User: Here is the target, a CBS domain containing protein from Thermomonospora: MRARDIAIQVPTVAVGDSVTRTVRVMALGRLPGLIVVDERRRPRMVVPGTQILRMLVPRSYQEDPALARTVDEPHADLFWRELGELTIGDFLHDQDFRPVTVREDATLLEAAALMARRRTPLVVVVDRDGTMTGAVTLDRLLGSLALSAPQE

And here is the starting minibinder: GDDDDDDDDDEEAYRALRRRVHAEMFQLAKKAKPSKFREYRRFLFNFPAHGGDPDERLREFKRFLREQ

Structure prediction before any mutation:
């Protein structure tokens, strides 16, 4: 069984999309992760849904959350509004979210190995030109394995 | 991860200093020119990672505010 056999279409966002729009897409779609593509639909970033806050929250506040307690409620709320005006392109330099890709003819074992190594619930499927054609999600992978489990 | 070091008391003092300096910088930003808080937030959100000198950052921020 190959990646193309279980790949699905997953909503994506563009590099120029705002953080606000991106968060809305993830929340309304209940997506396992965020896939960012450029204008040629080449993947530029993959962010697991459980890791979106690691991308957005300042590093110093992640190191010591008590720093955030010094910011009063109006200015904490302002932080989120201003963050929402940034684009996803402002975050492309984060090495933790480099794209995770496979070719359409990759095996499910290769897809699983990459999900495990990169701690991501999805892998982008690309063609020979590096253009996204779909995604393999953890749910699809596990579902496929459960249906094809041998009964020896 | 905040406490597996043999120098835990020094680490806590350092963290407490960071928090006090960050709080002071935040209050100074609010008082200086509230309509420009967006411009000052870079100092607050790019606050030095662990290992930096909080007092030097505070002096640097005060100098920046005077130049505004």
């Amino acid at each position: 069984m190959r990646a193309r056999d279980i790949a699905i279409q997953v909503p994506t966002v563009a590099v120029g999309d705002s953080v606000t729009r991106t968060v809305r897409v993830m929340a309304l779609g209940r997506l396992p992760g965020l896939i960012v593509v450029d204008e040629r639909r080449r993947p530029r970033m993959v962010v697991p849904g459980t890791q979106i806050l690691r991308m957005l929250v300042p590093r110093s506040y992640q190191e010591d959350p008590a720093l955030a307690r010094t910011v009063d409620e109006p200015h904490a709320d302002l932080f989120w509004r201003e963050l929402g005006e940034l684009t996803i392109g402002d975050f492309l330099h984060d090495q933790d979210f480099r794209p995770v890709t496979v070719r359409e003819d990759a095996t499910l074992l290769e897809a699983a190995a990459l999900m495990a190594r990169r701690r991501t619930p999805l892998v982008v499927v690309v063609d020979r030109d590096g253009t996204m054609t779909g995604a393999v999600t953890l749910d699809r992978l596990l579902g496929s394995l459960a249906l094809s489990a041998p009964q020896e | 991860g905040d406490d597996d070091d043999d120098d835990d008391d020094d680490e806590e003092a350092y963290r407490a200093l960071r928090r006090r300096v960050h709080a002071e910088m935040f209050q100074l930003a609010k008082k200086a020119k509230p309509s420009k808080f967006r411009e000052y937030r870079r100092f607050l959100f790019n606050f030095p990672a662990h290992g930096g000198d909080p007092d030097e950052r505070l002096r640097e921020f005060k100098r920046f505010l005077r130049e505004q």

Where do they meet?

Reply: The binder's first helix lies along the target's stretch from Tyr61 to His75, while its second reaches target Pro58, Phe79, Glu82 and Glu85. Every structure and outcome here is computed, not measured. All mutations are in the binder.

User: Suppose the first step makes Arg19Asn+Ala23Phe+Phe26Tyr+Ala49Leu. Would binding suffer?

Reply: Yes, badly, the prediction says. No reliable pose emerges. Asn19 cannot keep arginine's salt bridge to target Asp64, and Phe23 may crowd target Thr70, but the four effects are inseparable. The starting design remains the current lead.

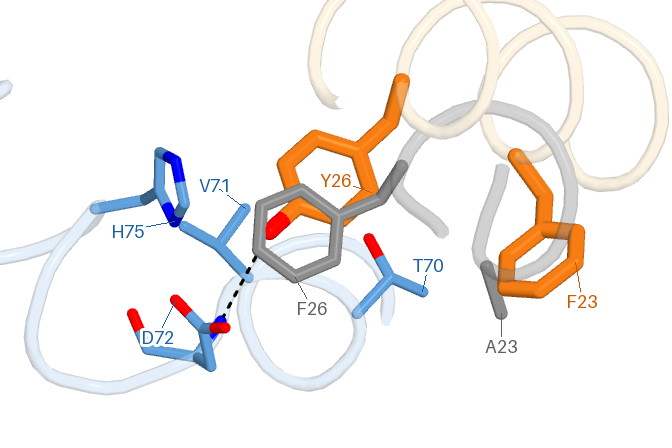
Phe26Tyr and Ala23Phe near target Thr70, Val71, Asp72 and His75, with old side chains gray, new ones orange and target residues blue. Only one of the repeated predictions is pictured each time, with dashes for its possible hydrogen bonds; the text follows the consensus of the predictions, so the two can differ.

User: Is Phe26Leu+Phe37Tyr+Arg41Glu+Phe45Ala expected to keep, gain or lose binding?

Reply: It is likely to lose a great deal, and its placement is uncertain. Glu41 puts an acid where arginine pairs with target Glu82, while Ala45 removes a ring resting on target Pro58, Tyr61 and Phe79. Either could hurt.

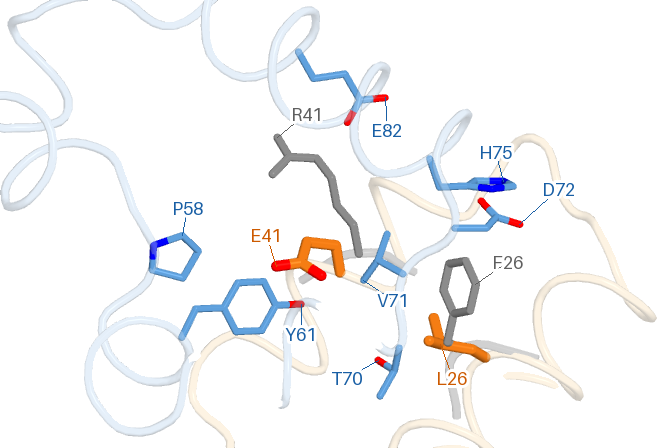
Arg41Glu and Phe26Leu laid onto the earlier pose, near target residues including Val71, His75 and Glu82.

User: Would Arg19Glu+Arg38Gln outcompete the current lead?

Reply: No, it would plausibly lose by far, with no dependable pose. Binder Arg19 pairs with target Asp64, and binder Arg38 with target Glu82 and Glu85. Reversing one charge and erasing the other probably suits this acidic surface poorly.

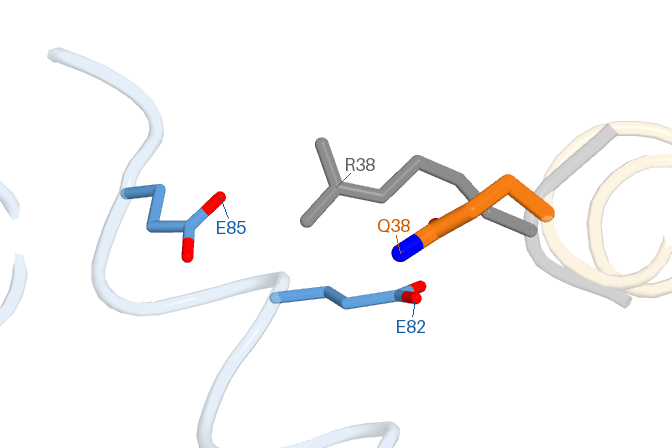
Arg38Gln laid onto the earlier pose, beside target Glu82 and Glu85.

User: With Ala32Gly, would it be a poorer binder?

Reply: Yes, a much poorer one in the model, which cannot place it reliably. This loop residue has no steady contact with the target, so contacts don't explain the result.

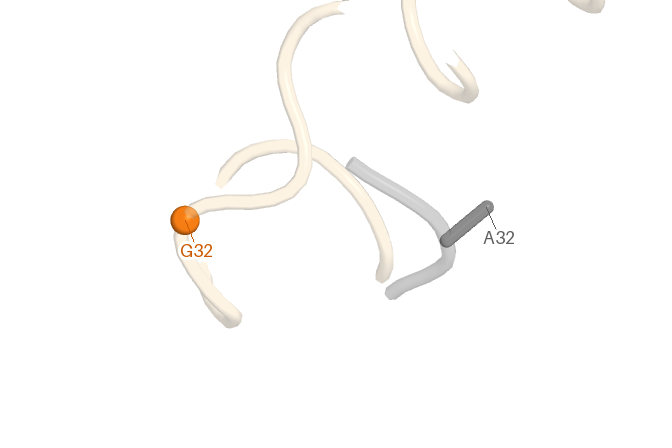
Ala32Gly laid onto the earlier pose, with no target residue close enough to draw.

User: What is expected of Arg15Lys+Leu17Ala+Phe37Met+Arg41Phe?

Reply: It is likely to gain binding, and becomes the current lead. Phe41 gives up the salt bridge to target Glu82 but adds packing against target Leu78 and Phe79. Met37 keeps target His75 and also reaches Leu78, while binder positions 15 and 17 make no steady contact. Elsewhere, binder Leu44 settles against target Pro58 and Tyr61, and binder His22 loses its hydrogen bonds. Covering more nonpolar surface may be the benefit, though no mutation is isolated.

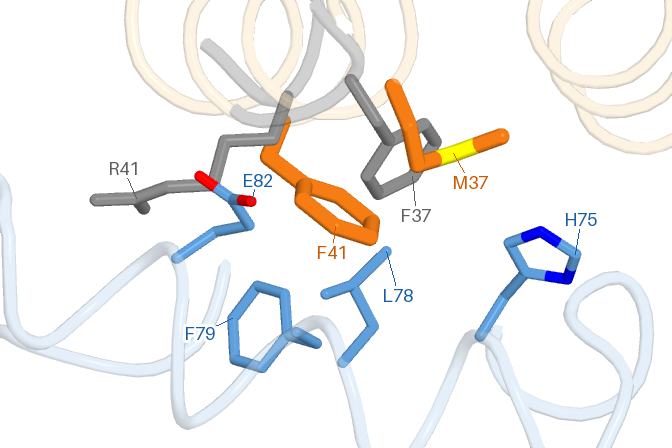
Arg41Phe and Phe37Met near target His75, Leu78, Phe79 and Glu82, with the old binder laid onto the new pose.

User: Would Arg18Tyr+Phe41Gln+Phe45His+Asn46His beat the current lead?

Reply: No, it would plausibly lose. Gln41, His45 and His46 all hydrogen-bond to the target's backbone. However, binder position 41 leaves target Leu78, and the binder's salt bridges from position 18 to target Glu63 and from Arg38 to target Glu82 disappear. The new bonds apparently don't compensate.

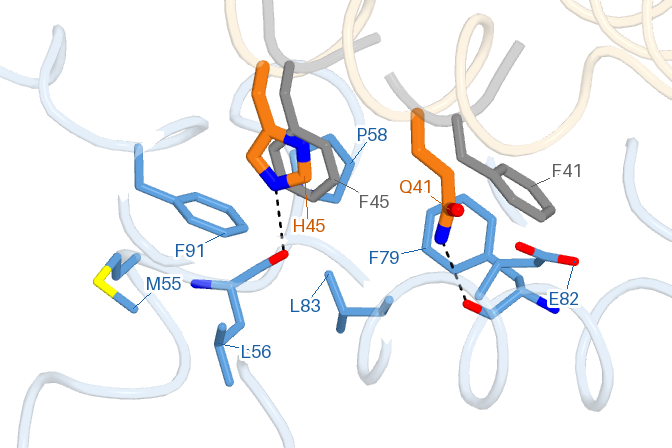
Phe45His and Phe41Gln among target residues including Leu56, Pro58, Phe79 and Phe91.

User: Suppose Arg42Met were present. Would binding weaken?

Reply: Yes, it is predicted to. Methionine packs against target Leu86, which arginine only grazes, so the contacts don't account for the loss. Perhaps positive charge helps near the target's acids.

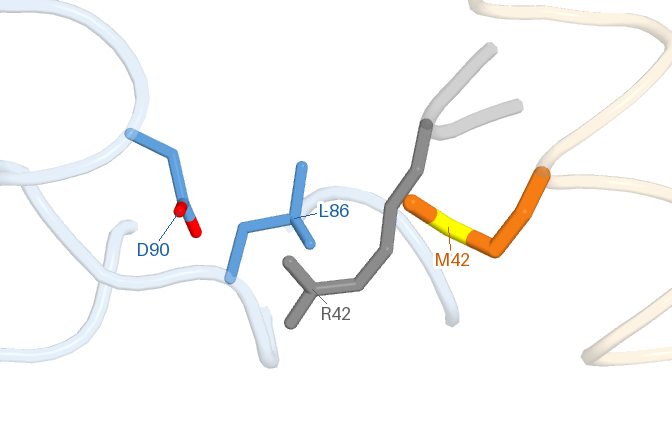
Arg42Met beside target Leu86 and Asp90.

User: Should Arg18Ile+Arg19Lys+Arg38Lys+Arg42Gln keep, gain or lose binding?

Reply: It is likely to lose binding. Ile18 cannot pair with target Glu63, Lys38 touches target Glu82 without arginine's salt bridges, and Lys19 sits near the like-charged target Arg69. Gln42 makes no steady contact. Charge alone may not replace arginine's reach and geometry.

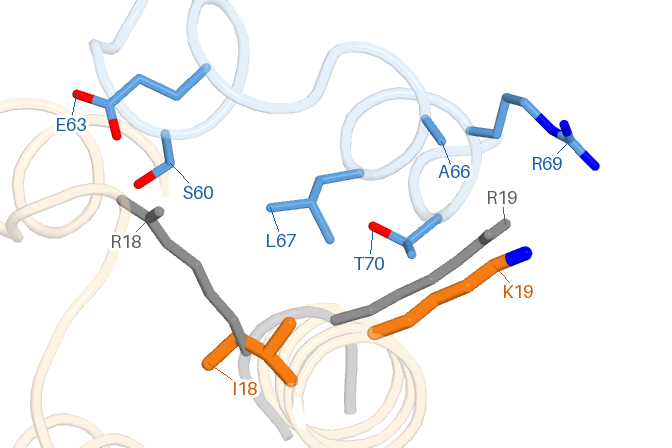
Arg19Lys and Arg18Ile near target residues including Glu63, Leu67, Arg69 and Thr70.

User: Would Leu44Ala outcompete the current lead?

Reply: No, it would plausibly lose, and its pose becomes uncertain. Leucine rests against the rings of target Pro58 and Tyr61, and alanine is probably too short to cover them.

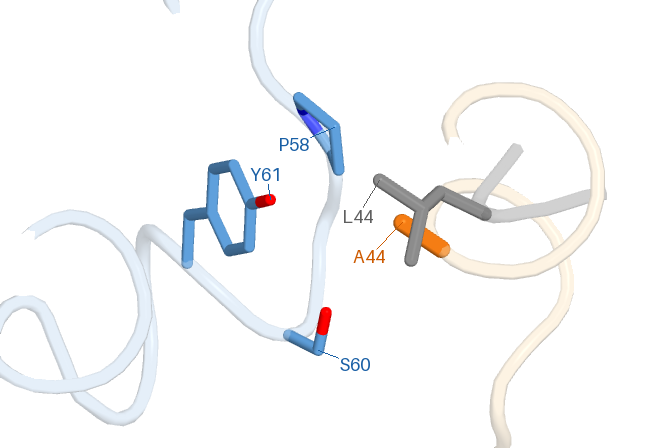
Leu44Ala beside target Pro58, Ser60 and Tyr61.

User: Would Phe26Tyr+Ala49Val make a poorer binder?

Reply: No, it is predicted to be about as good, and the current lead stays. Tyr26 still packs against target Val71 and His75 and adds hydrogen bonds to target Asp72 and His75, while Val49 loses alanine's contact with target Arg59. Tyrosine seems tolerable here, though the two effects could cancel.

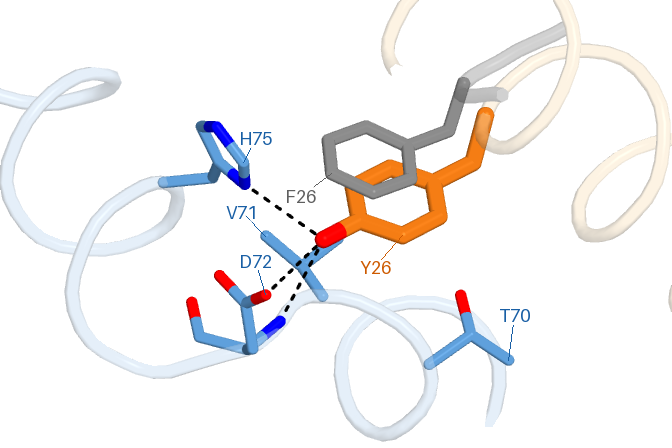
Phe26Tyr beside target Thr70, Val71, Asp72 and His75.

User: What is the expectation for Phe26His+Phe45His?

Reply: It is likely to lose heavily, with no convincing pose. Binder Phe26 covers target Val71, Asp72 and His75, and binder Phe45 fills a nonpolar patch including target Leu56, Phe79 and Phe91. Smaller, more polar rings may fit worse, but neither can be blamed individually.

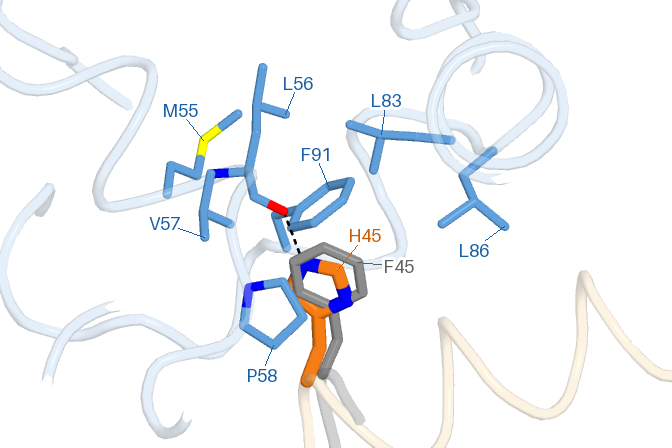
Phe45His among target residues including Leu56, Pro58, Leu83 and Phe91.

User: Could Ala23Met+Arg38Asp+Phe41Ser+Arg42Tyr outcompete the current lead?

Reply: No, it would plausibly fall far behind, and the model finds no secure placement. Asp38 would face target Glu82 with the same charge, and Ser41 removes the ring covering target Leu78 and Phe79. Both are reasonable suspects.

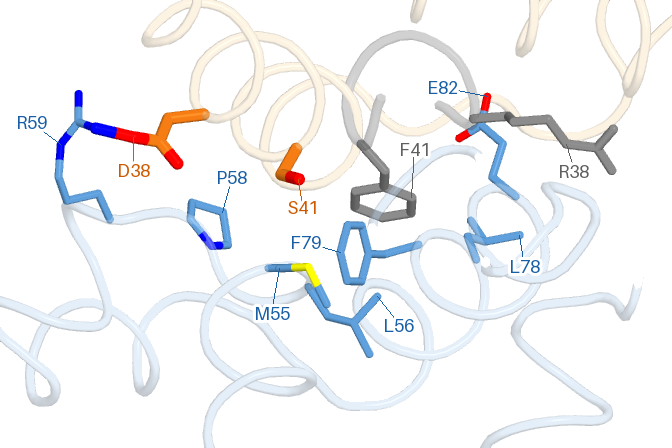
Phe41Ser and Arg38Asp near target residues including Leu78, Phe79 and Glu82.

User: Suppose only Ala49Leu were present. Would it bind more poorly?

Reply: Yes, according to the prediction. Alanine in this loop touches target Arg59, whereas leucine just brushes target Ser60. Binder His22 regains its hydrogen bonds, but binder Arg18 leaves target Leu67 and binder Leu44 leaves target Pro58, suggesting that the bulk shifts the fit.

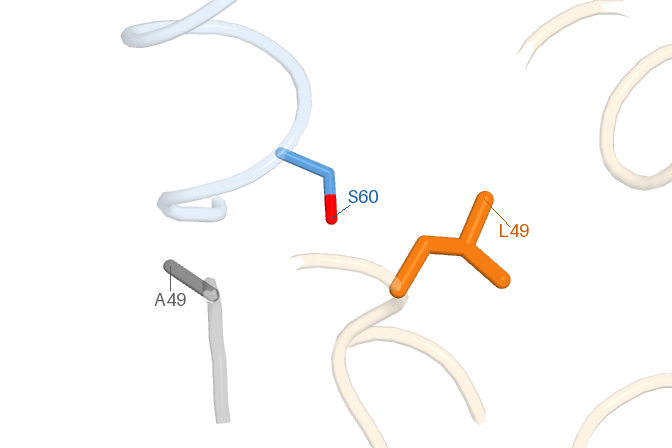
Ala49Leu beside target Ser60, with the old binder laid onto the new pose.

User: Is Phe45Arg expected to keep, gain or lose binding?

Reply: It is likely to gain, and becomes the current lead. Arginine lies against target Leu86 and Phe91, giving up most of phenylalanine's broad nonpolar packing and forming no salt bridge. The contacts don't explain the gain, although positive charge may suit the acidic surroundings.

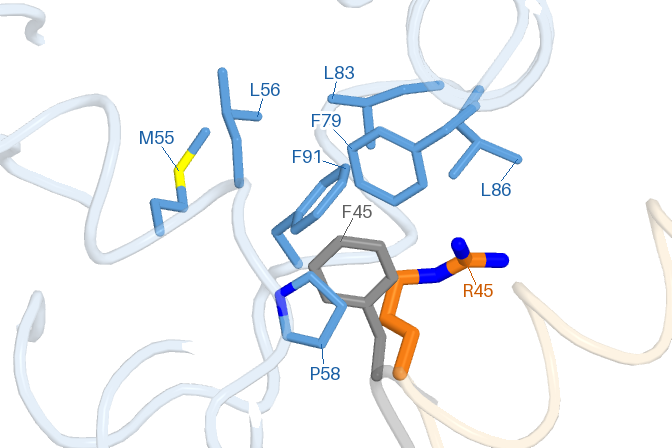
Phe45Arg among target residues including Pro58, Phe79, Leu86 and Phe91.

User: Would Ala32Gly+His50Asp outcompete the current lead?

Reply: Yes, plausibly it would, and both mutations carry forward. Neither loop residue steadily touches the target, yet binder His22 gains packing on target Thr70, and binder Phe41 on target Leu78, suggesting an indirect effect. Ala32Gly alone fares very poorly in the starting design, so its effect may depend on context.

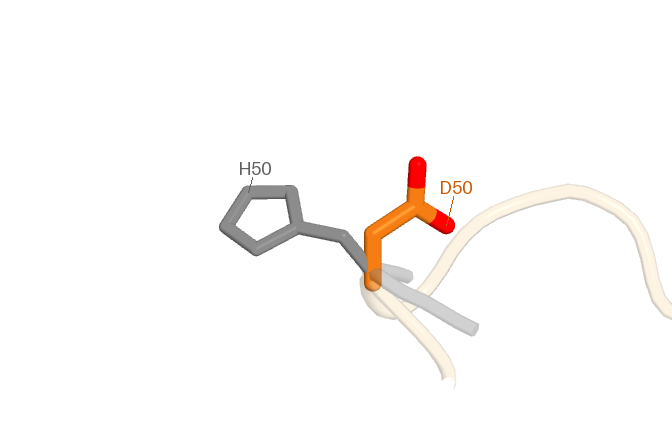
His50Asp, with no target residue close enough to draw.

User: With Arg38His+Leu44Glu, would binding be poorer?

Reply: Yes, much poorer, as modelled. His38 trades the salt bridge to target Glu82 for a hydrogen bond. Glu44 keeps target Pro58 and hydrogen-bonds to target Ser60, but leaves Tyr61. This is consistent with position 44 preferring a sizeable nonpolar side chain.

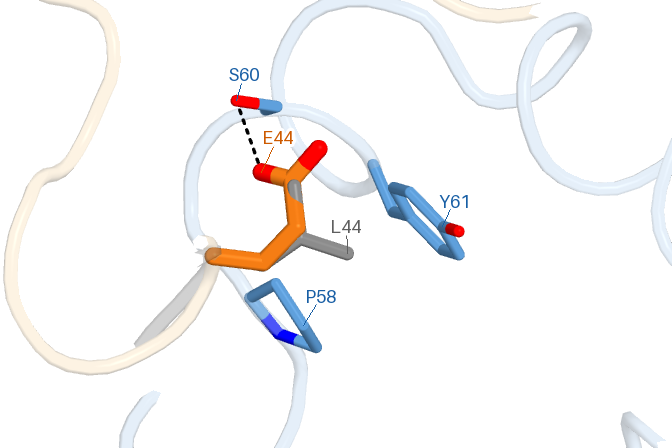
Leu44Glu beside target Pro58, Ser60 and Tyr61.

User: And what is expected of Arg18Tyr+Ala23Glu+Phe26Lys+Arg38Leu?

Reply: It is likely to lose substantially. Tyr18 and Leu38 forfeit the salt bridges to target Glu63 and Glu82, and Glu23 hardly reaches target Thr70. Lys26 hydrogen-bonds to Thr70 but abandons target Val71, Asp72 and His75. A new bridge from binder Arg42 to target Glu82 apparently cannot offset all this.

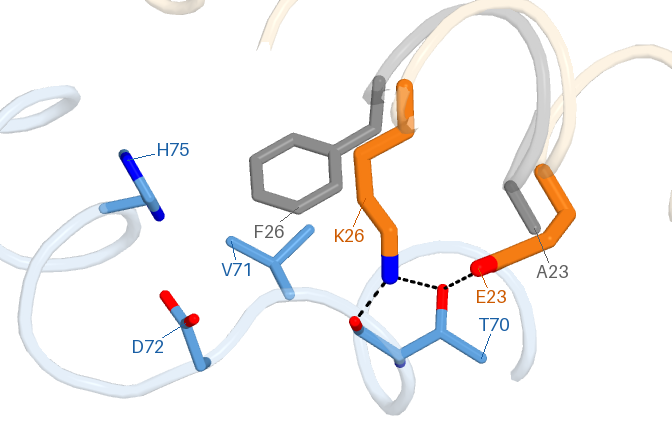
Phe26Lys and Ala23Glu beside target Thr70, Val71, Asp72 and His75.

User: Which design comes out best, and what does this target want?

Reply: The best carries Arg15Lys+Leu17Ala+Ala32Gly+Phe37Met+Arg41Phe+Phe45Arg+His50Asp. It has a confidently modelled interface and is predicted to bind far better than the start.

Its sequence is: GDDDDDDDDDEEAYKAARRRVHAEMFQLAKKGKPSKMREYFRFLRNFPADGGDPDERLREFKRFLREQ

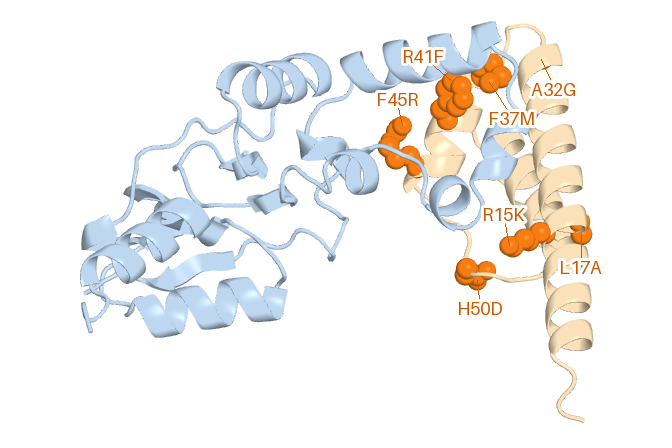
The whole final complex, with the target pale blue, the binder pale orange and side chains that differ from the start as orange spheres.

The predictions favor a nonpolar center flanked by positive charges. In the center, binder position 26 suits phenylalanine, or possibly tyrosine, over target Val71 and His75. Binder Met37 also meets His75, binder Phe41 covers target Leu78 and Phe79, and binder Leu44 covers target Pro58 and Tyr61. Around them, binder Arg18, Arg19, Lys30 and Arg38 pair with target Glu63, Asp64, Asp72 and Glu82, respectively. Arginine is also preferred to methionine at binder position 42 and to phenylalanine at 45.

The predictions disfavor shrinking binder Leu44 or putting leucine at 49. They also weigh against acids facing the target's acids, replacing the bridging arginines, and trading central packing for hydrogen bonds, though those lessons rest on combined mutations.